User: The target is the core-binding (CB) domain-containing protein from a Candidatus Bathyarchaeota archaeon.

Target sequence: MAFDKLYDYRERLERSIRRIKGMPNASYALRFLEHLTSLGLSAARISKYAALLPVILRLFEGKDLAKVTREDVERAVAWINQQPYAESTNQDVKHILKKLIQYVKCGSCTDGTPIPPESV

Starting nanobody: EVQLLESGGGLVQPGGSLRLSCAASGRTSSIILMAWFRQAPGKERELVSEIDNGGSTNYADSVKGRFTISRDNSKNTLYLQMNSLKPEDTAVYYCNALRFSSGTLESYWGQGTLVTVSS

The predicted pose of the binder on its target:
Amino acid sequence: MAFDKLYDYRERLERSIRRIKGMPNASYALRFLEHLTSLGLSAARISKYAALLPVILRLFEGKDLAKVTREDVERAVAWINQQPYAESTNQDVKHILKKLIQYVKCGSCTDGTPIPPESV
Amino acid sequence: EVQLLESGGGLVQPGGSLRLSCAASGRTSSIILMAWFRQAPGKERELVSEIDNGGSTNYADSVKGRFTISRDNSKNTLYLQMNSLKPEDTAVYYCNALRFSSGTLESYWGQGTLVTVSS
């Protein structure tokens, strides 16, 4: 029992990476996670992003993320807002969506990165 | 292509202390988690402690309060300070690094350093 808590992030990350690899647009999400690693995000934060990315990727299964339009993002946000999510989960999913699109369009998601119109 | 080199193991009496070191070289910038594992004779390898790239640490209950994991980023070196050692701590201690690159989680292991706690 005590050891389950200690290695939880490794197992959670492995499961999340496996799920992502089975989805359209997986390469963007995986490069995004690698980018977050280079920015020094904690293992807990990287694990949370990885766990929520499949939700986001499903919203864009029919479209290359590089070609996502503002209208596409608005539809995704509307869908997210209609889910029975806790407020914190709702905010997390939308935040991660914004950062993913910022990364895909601009190559970075740091505070100084230009915000593409699609990320609003 | 991460290489890990452990040192600092040895024979020590109960109640004694040892400091293990693990020097990391190669493509270290994409390491997200470093850890110490140990394996006692006849048992499965178990996680002892870990530290992530943000500096957060976790410890197995059996070592909490006695062991301290740390890293020196300027030397790319992971440490395990082991105090109040018990015979139950006797094991081969392994350094581990978890690297995320090119969409893949890669786990790298050192060759291990033996710690023996005995009268």
């Amino acid at each position: 029992m005590a050891f389950d808590k200690l290695y939880d992030y490794r197992e959670r990350l492995e499961r999340s990476i496996r799920r992502i690899k089975g989805m359209p647009n997986a390469s963007y999400a995986l490069r995004f996670l690698e980018h977050l690693t280079s920015l020094g995000l904690s293992a807990a934060r990287i694990s949370k992003y990885a766990a929520l990315l499949p939700v986001i990727l499903r919203l864009f299964e029919g479209k290359d993320l590089a070609k996502v339009t503002r209208e596409d993002v608005e539809r995704a946000v509307a869908w997210i807002n209609q889910q029975p999510y806790a407020e914190s989960t709702n905010q997390d999913v939308k935040h991660i969506l914004k950062k993913l699109i910022q990364y895909v369009k601009c190559g970075s998601c740091t505070d100084g990165t230009p915000i593409p119109p699609e990320s609003v | 292509e991460v290489q890990l080199l452990e040192s600092g193991g040895g024979l020590v009496q109960p109640g004694g202390s040892l400091r293990l070191s693990c020097a990391a070289s190669g493509r270290t910038s994409s390491i997200i988690l470093m850890a110490w594992f140990r394996q006692a004779p006849g048992k499965e390898r178990e996680l002892v402690s870990e530290i992530d790239n943000g500096g957060s640490t976790n410890y197995a209950d059996s070592v909490k309060g006695r062991f301290t994991i740390s890293r020196d980023n300027s030397k790319n070196t992971l440490y395990l300070q082991m105090n109040s050692l018990k015979p139950e701590d006797t094991a081969v201690y392994y350094c581990n690094a978890l690297r995320f690159s090119s969409g893949t989680l890669e786990s790298y292991w050192g060759q291990g350093t033996l710690v023996t706690v005995s009268s």

Advisor: All structures and binding effects here are computed estimates, with no experimental test behind them.

User: Numbering each chain sequentially, what happens with leucine in place of both Ser30 and Ile32 in the nanobody's CDR1?

Advisor: Computed binding goes up, making this the baseline. Where serine only grazed the target's Thr37, leucine lies against Glu34, Thr37 and Ser38. Leu32 keeps isoleucine's contact with Thr37 and adds Ile46. Fuller nonpolar coverage of this helix probably helps, though neither change is tested alone.

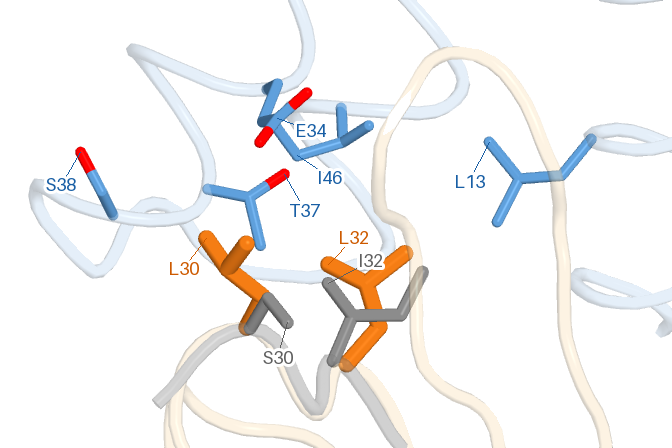
Leucines at 30 and 32 near target Glu34, Thr37, Ser38 and Ile46, with old side chains gray, new ones orange and target residues blue. Dashes in these pictures mark polar contacts in a single prediction; the text follows the consensus of the predictions, so the two can differ.

User: What about arginine in place of Asn58 and glutamate in place of Ser102?

Advisor: The modelled interaction is about the same, so the baseline stays. Position 58 trades a glancing contact with target Leu6 for one with Tyr7. Position 102 still hydrogen-bonds to target Glu34 through its backbone, which needs no particular side chain.

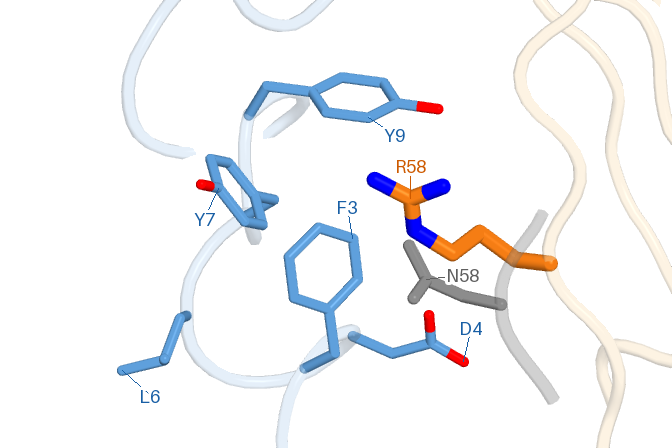
Arginine in place of Asn58, near target Leu6 and Tyr7.

User: And tyrosine in place of Asp52, with proline in place of Thr104?

Advisor: Computed binding drops sharply, and no reliable arrangement of the complex emerges. Asp52 hydrogen-bonded to the backbone of target Ala43, while Thr104 brushed Lys21. The ring may be too bulky, or proline may distort CDR3.

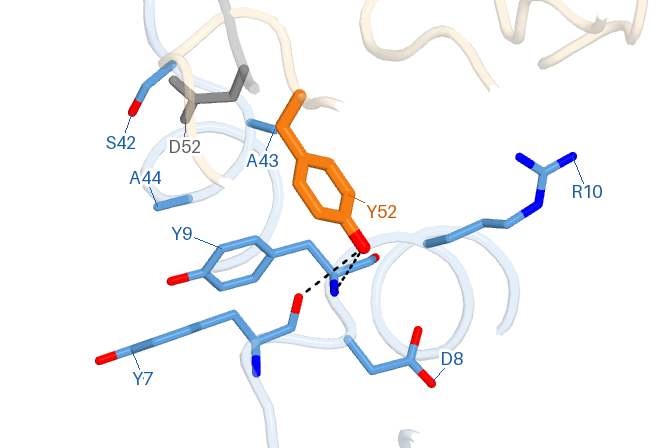
Tyrosine in place of Asp52, near target Ser42, Ala43 and Ala44.

User: Aspartate in place of Asn53 and glutamate in place of Gly54?

Advisor: The modelled interaction gets much weaker, with no dependable placement of the nanobody. Asn53 hydrogen-bonded to the backbone of target Leu41 and Ala43, and Gly54 skimmed Ser42. Aspartate lacks asparagine's hydrogen-bond donor, and replacing glycine may strain the turn.

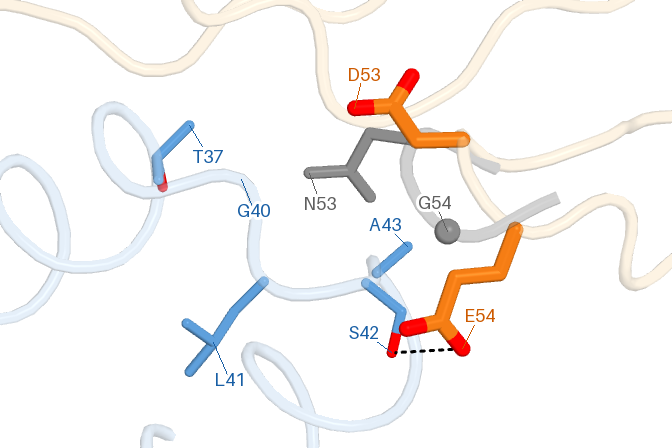
Aspartate at 53 and glutamate at 54, near target Leu41, Ser42 and Ala43.

User: How about serine in place of Leu32, with tyrosine in place of Asp52?

Advisor: Computed binding falls steeply, leaving the docking uncertain. Serine is probably too small and polar to cover target Thr37 and Ile46 as leucine did. Both variants carrying Tyr52 fare badly, which casts suspicion on it without isolating it.

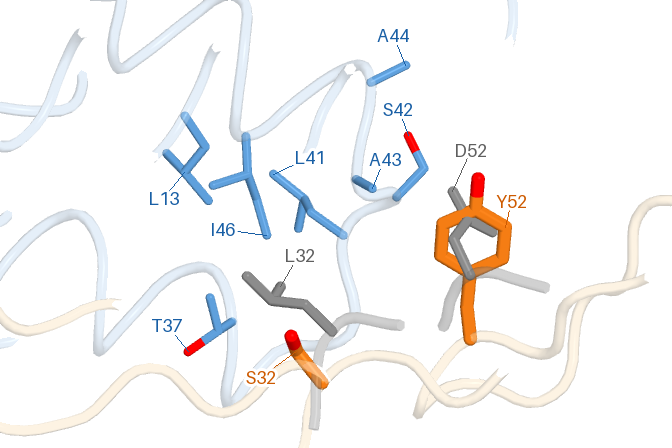
Serine at 32 and tyrosine at 52, near target Thr37, Ala43 and Ile46.

User: Glutamate in place of Tyr59 and valine in place of Leu98?

Advisor: Computed binding holds roughly steady, and the baseline stands. Position 59 stays peripheral, brushing target Ala2 and Phe3 instead of Leu6. Valine rests against target Arg10 as leucine did, although the binder's Leu105 loses contact with Ile17.

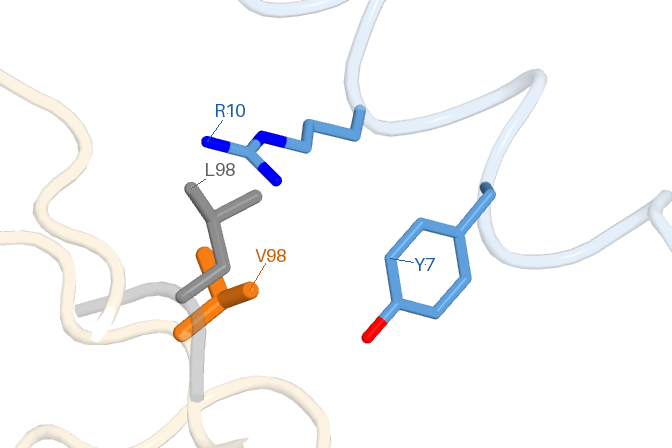
Valine in place of Leu98, near target Tyr7 and Arg10.

User: What does phenylalanine in place of the binder's Leu33 do?

Advisor: The modelled interaction gets stronger, and this becomes the baseline. Leucine touched target Ala43; the ring also reaches Tyr9 and Arg10. Aromatic faces suit both tyrosine and arginine, which plausibly explains the gain. The binder's Thr104 replaces Gly103 in hydrogen-bonding to Lys21, and Asp52 loses its bond to Ala43.

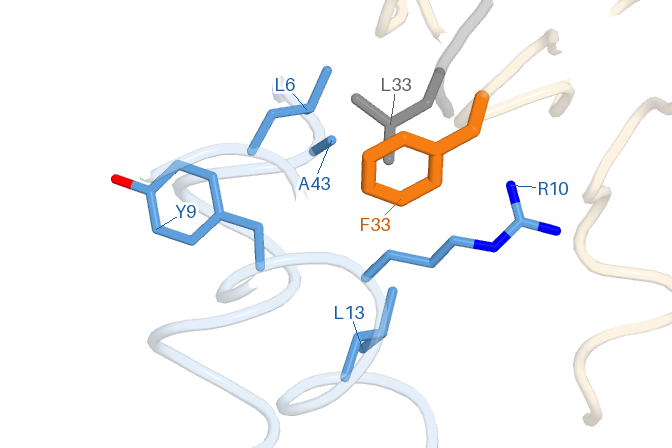
Phenylalanine in place of Leu33, near target Tyr9, Arg10 and Ala43.

User: And glutamine in place of Asp52?

Advisor: Computed binding goes down. Both residues touch target Ala43, and the binder's Gly103 even regains its bond to Lys21, so the contacts leave the decline unexplained. Together with the tyrosine variants, it suggests a preference for a short or acidic side chain here.

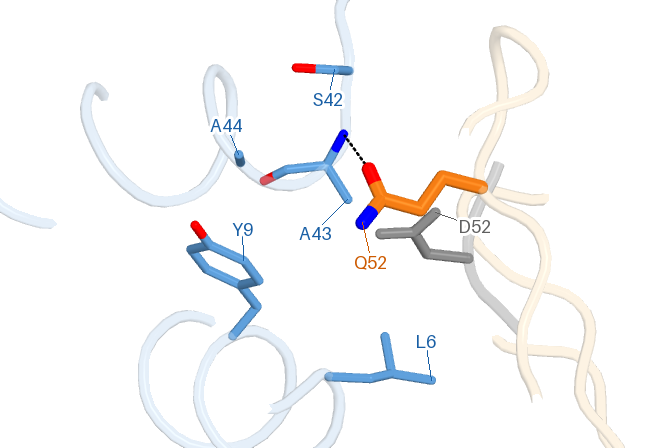
Glutamine in place of Asp52, near target Ser42 and Ala43.

User: Isoleucine in place of Glu50 and valine in place of Ser107?

Advisor: This weakens the modelled interaction. Glu50's salt bridge with target Arg10 gives way to isoleucine's contacts with Leu6 and Tyr7. The nanobody repositions, and its Phe33 leaves Tyr9 and Ala43. Position 107 grazes Arg10 either way, so the lost charge pair is the likelier cause.

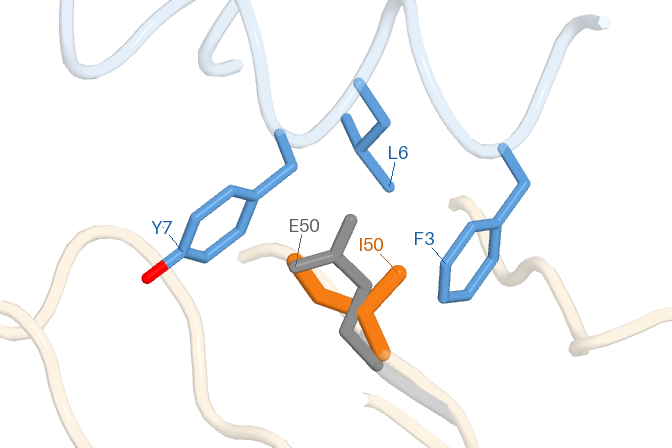
Isoleucine in place of Glu50 near target Leu6 and Tyr7, with the old binder overlaid on the new pose.

User: What about lysine in place of Ser101 and arginine in place of Leu105?

Advisor: Down goes computed binding. Position 101 remains at the fringe of target Glu34. Arg105 forms a salt bridge with Glu14 but gives up leucine's contacts with Leu13 and Ile17. The nanobody moves, and its Leu30 leaves Thr37 and Ser38. The charge pair apparently cannot repay that lost packing.

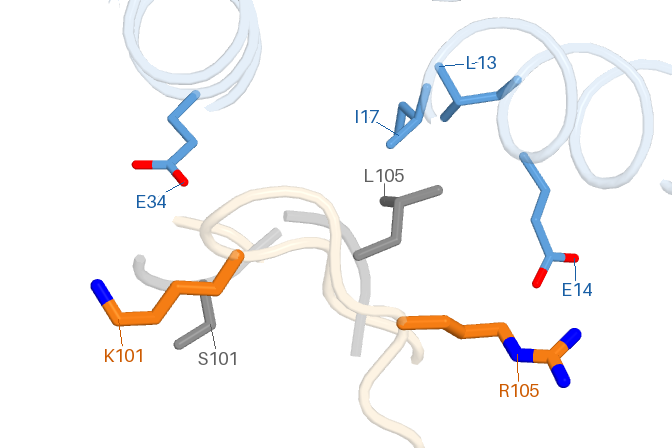
Lysine at 101 and arginine at 105, near target Leu13, Glu14, Ile17 and Glu34.

User: Isoleucine in place of Phe100 and asparagine in place of Ser102?

Advisor: The modelled interaction gets weaker. Ile100 keeps the ring's contacts with target Leu33 and Glu34 and adds Thr37, but misses Ile17. Asn102 preserves the backbone bond to Glu34, so the shorter reach at 100 seems more likely responsible.

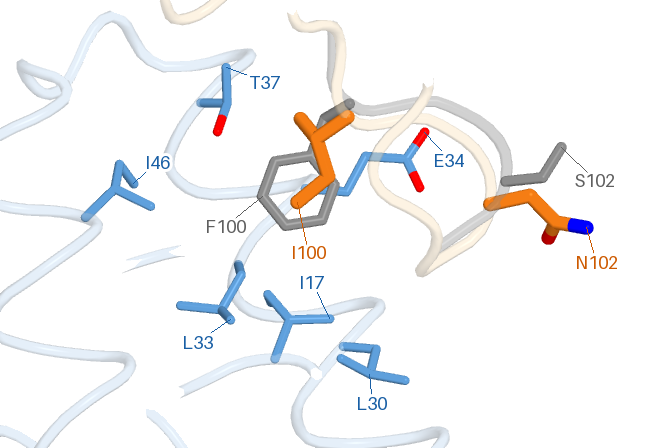
Isoleucine at 100 and asparagine at 102, near target Ile17, Leu33, Glu34 and Thr37.

User: Methionine in place of Leu32 and isoleucine in place of Leu105?

Advisor: Computed binding goes down a long way. Met32 exchanges target Ala43 for Leu13, while Ile105 touches the same residues as leucine. The binder's Asn53 loses its bonds to the backbone of Leu41 and Ala43. Shape may matter as much as hydrophobicity, though either change could be responsible.

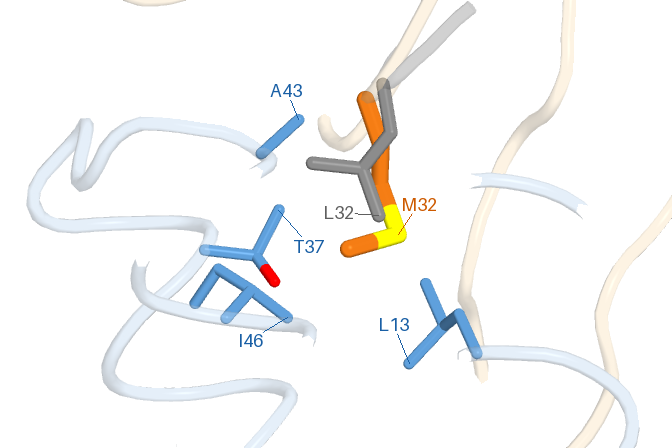
Methionine in place of Leu32, near target Leu13, Thr37, Ala43 and Ile46.

User: Leucine in place of Gly103 and glycine in place of Leu105?

Advisor: The modelled interaction becomes far weaker, and the complex cannot be placed reliably. Gly103's backbone bonded to target Glu34, and Leu105 covered Leu13, Glu14 and Ile17. Stripping away that cover is a plausible cause, although Leu103 may contribute.

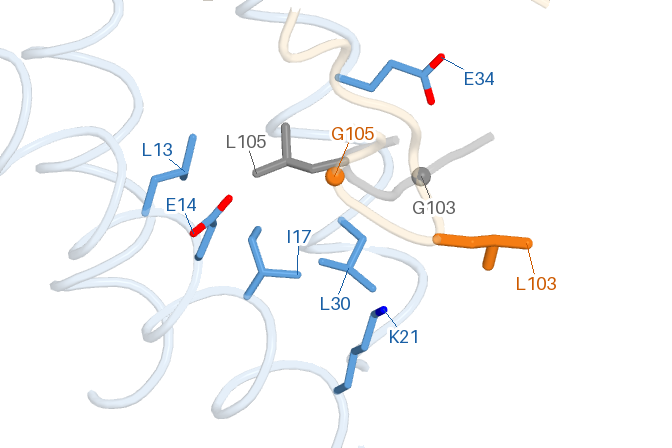
Leucine at 103 and glycine at 105, near target Leu13, Glu14, Ile17 and Glu34.

User: And phenylalanine in place of Leu105?

Advisor: Computed binding declines. The ring keeps target Leu13 and Glu14 but touches Arg10 instead of Ile17. The nanobody settles differently, drawing its Phe33 off Tyr9 and Arg10. Leucine's size and shape seem to fit this site better.

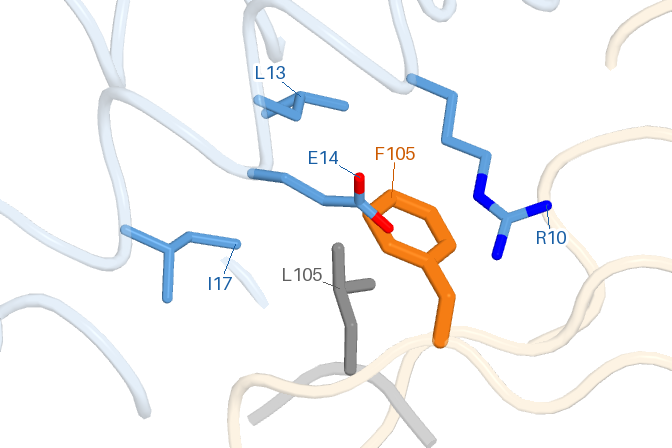
Phenylalanine in place of Leu105, near target Arg10, Leu13, Glu14 and Ile17.

User: Arginine in place of Phe33 and glutamine in place of Asn96?

Advisor: The modelled interaction weakens greatly. The ring's contacts with target Tyr9, Arg10 and Ala43 give way to a positive charge beside Arg10, probably repelling it. Gln96 also loses asparagine's hydrogen bond to Arg10, so both changes disturb the same target residue.

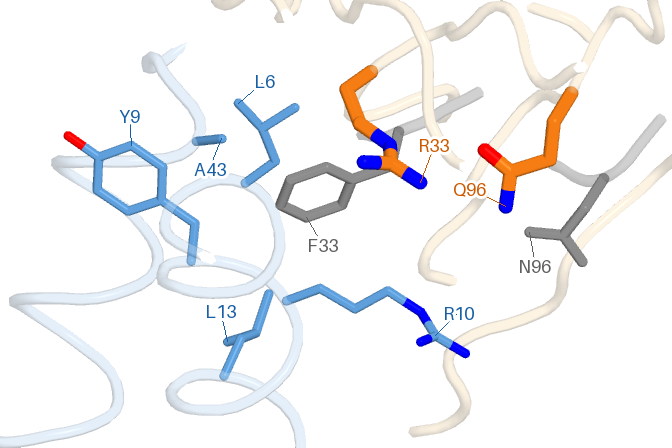
Arginine at 33 and glutamine at 96, near target Tyr9, Arg10 and Ala43.

User: Glycine in place of Ser101 and arginine in place of Ser102?

Advisor: Computed binding rises, giving a new baseline. The contacts don't show why: 101 still skims target Glu34, and 102 keeps its backbone bond to it. Glycine may ease the turn, or arginine may favor the nearby negative charge.

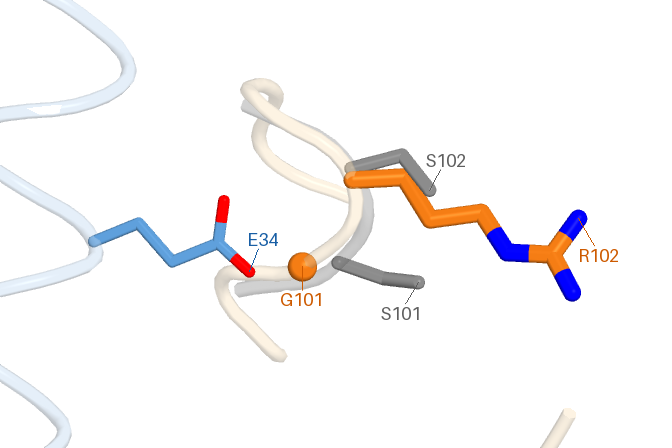
Glycine at 101 and arginine at 102, near target Glu34.

User: Isoleucine in place of Thr57 and histidine in place of Gly103?

Advisor: The modelled interaction strengthens, and both changes join the baseline. Histidine keeps glycine's backbone bond to target Glu34, bonds to it through the side chain too, and leans against Arg31. The binder's Phe37 and Glu50 engage Arg10, and Phe100 reaches Thr37. Position 57 has no consistent target contact either way, making histidine the likelier contributor.

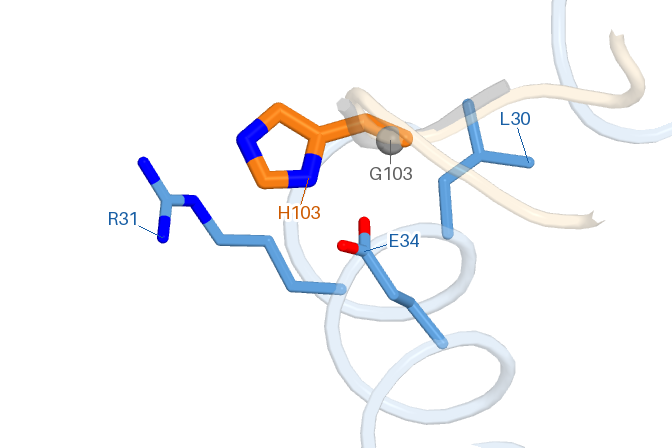
Histidine in place of Gly103, near target Arg31 and Glu34.

User: What about serine in place of both the binder's Leu30 and Gly101?

Advisor: Computed binding goes down sharply. Leucine lay against target Thr37 and Ser38, whereas serine only grazes Thr37, and the binder's Phe37 loses Arg10. Position 101 stays marginal beside Glu34. Lost packing at 30 is a likely cause, but the turn may also miss its glycine.

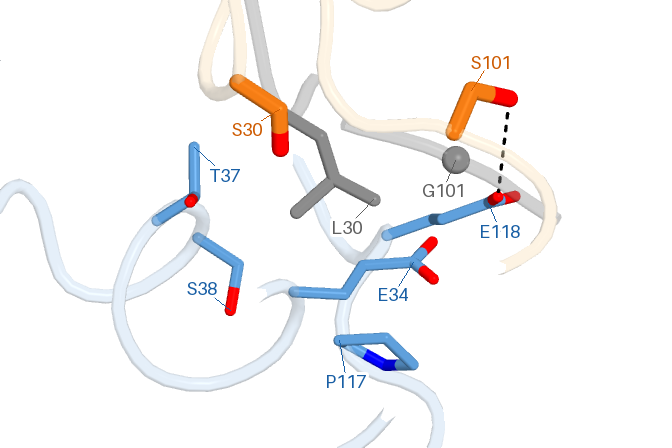
Serines at 30 and 101, near target Glu34, Thr37 and Ser38.

User: Which design comes out best overall?

Advisor: The one carrying Leu30, Leu32, Phe33, Ile57, Gly101, Arg102 and His103. Its modelled interaction is far stronger than the starting design's, and its interface is predicted with confidence.

Final sequence: EVQLLESGGGLVQPGGSLRLSCAASGRTSLILFMAWFRQAPGKERELVSEIDNGGSINYADSVKGRFTISRDNSKNTLYLQMNSLKPEDTAVYYCNALRFGRHTLESYWGQGTLVTVSS

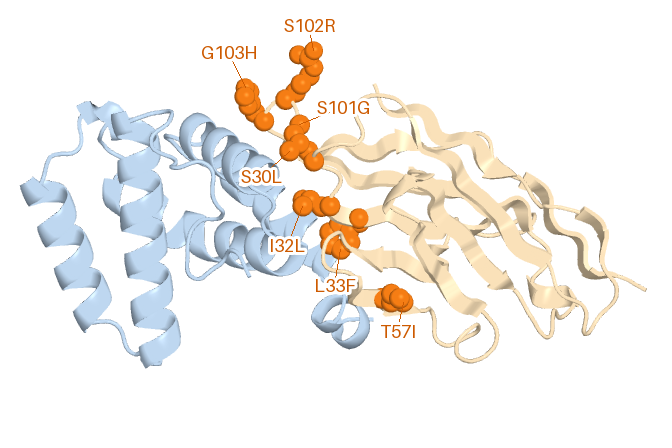
The final complex, with the target pale blue, the binder pale orange and side chains that differ from the start as orange spheres.

User: So what does this target want from a binder?

Advisor: The predictions favor surrounding target Arg10 with an aromatic ring at binder position 33, glutamate at 50 and asparagine at 96, supported by Phe37 and leucine or valine at 98.

Along the target's helices, they favor fitted nonpolar side chains: leucines at 30 and 32 over Thr37, phenylalanine at 100 reaching Ile17 and Leu33, and leucine at 105 across Leu13, Glu14 and Ile17.

Short polar residues, Asp52 and Asn53, suit the target's Leu41 to Ala43 stretch, while His103 and Thr104 supply hydrogen bonds to Glu34 and Lys21. Binder positions 58, 59 and 102 look more tolerant.

The predictions argue against a positive charge at 33, longer side chains at 52, acids at 53 and 54 together, serine at 30 or 32, and replacing Leu105, though many of those changes appear only in pairs.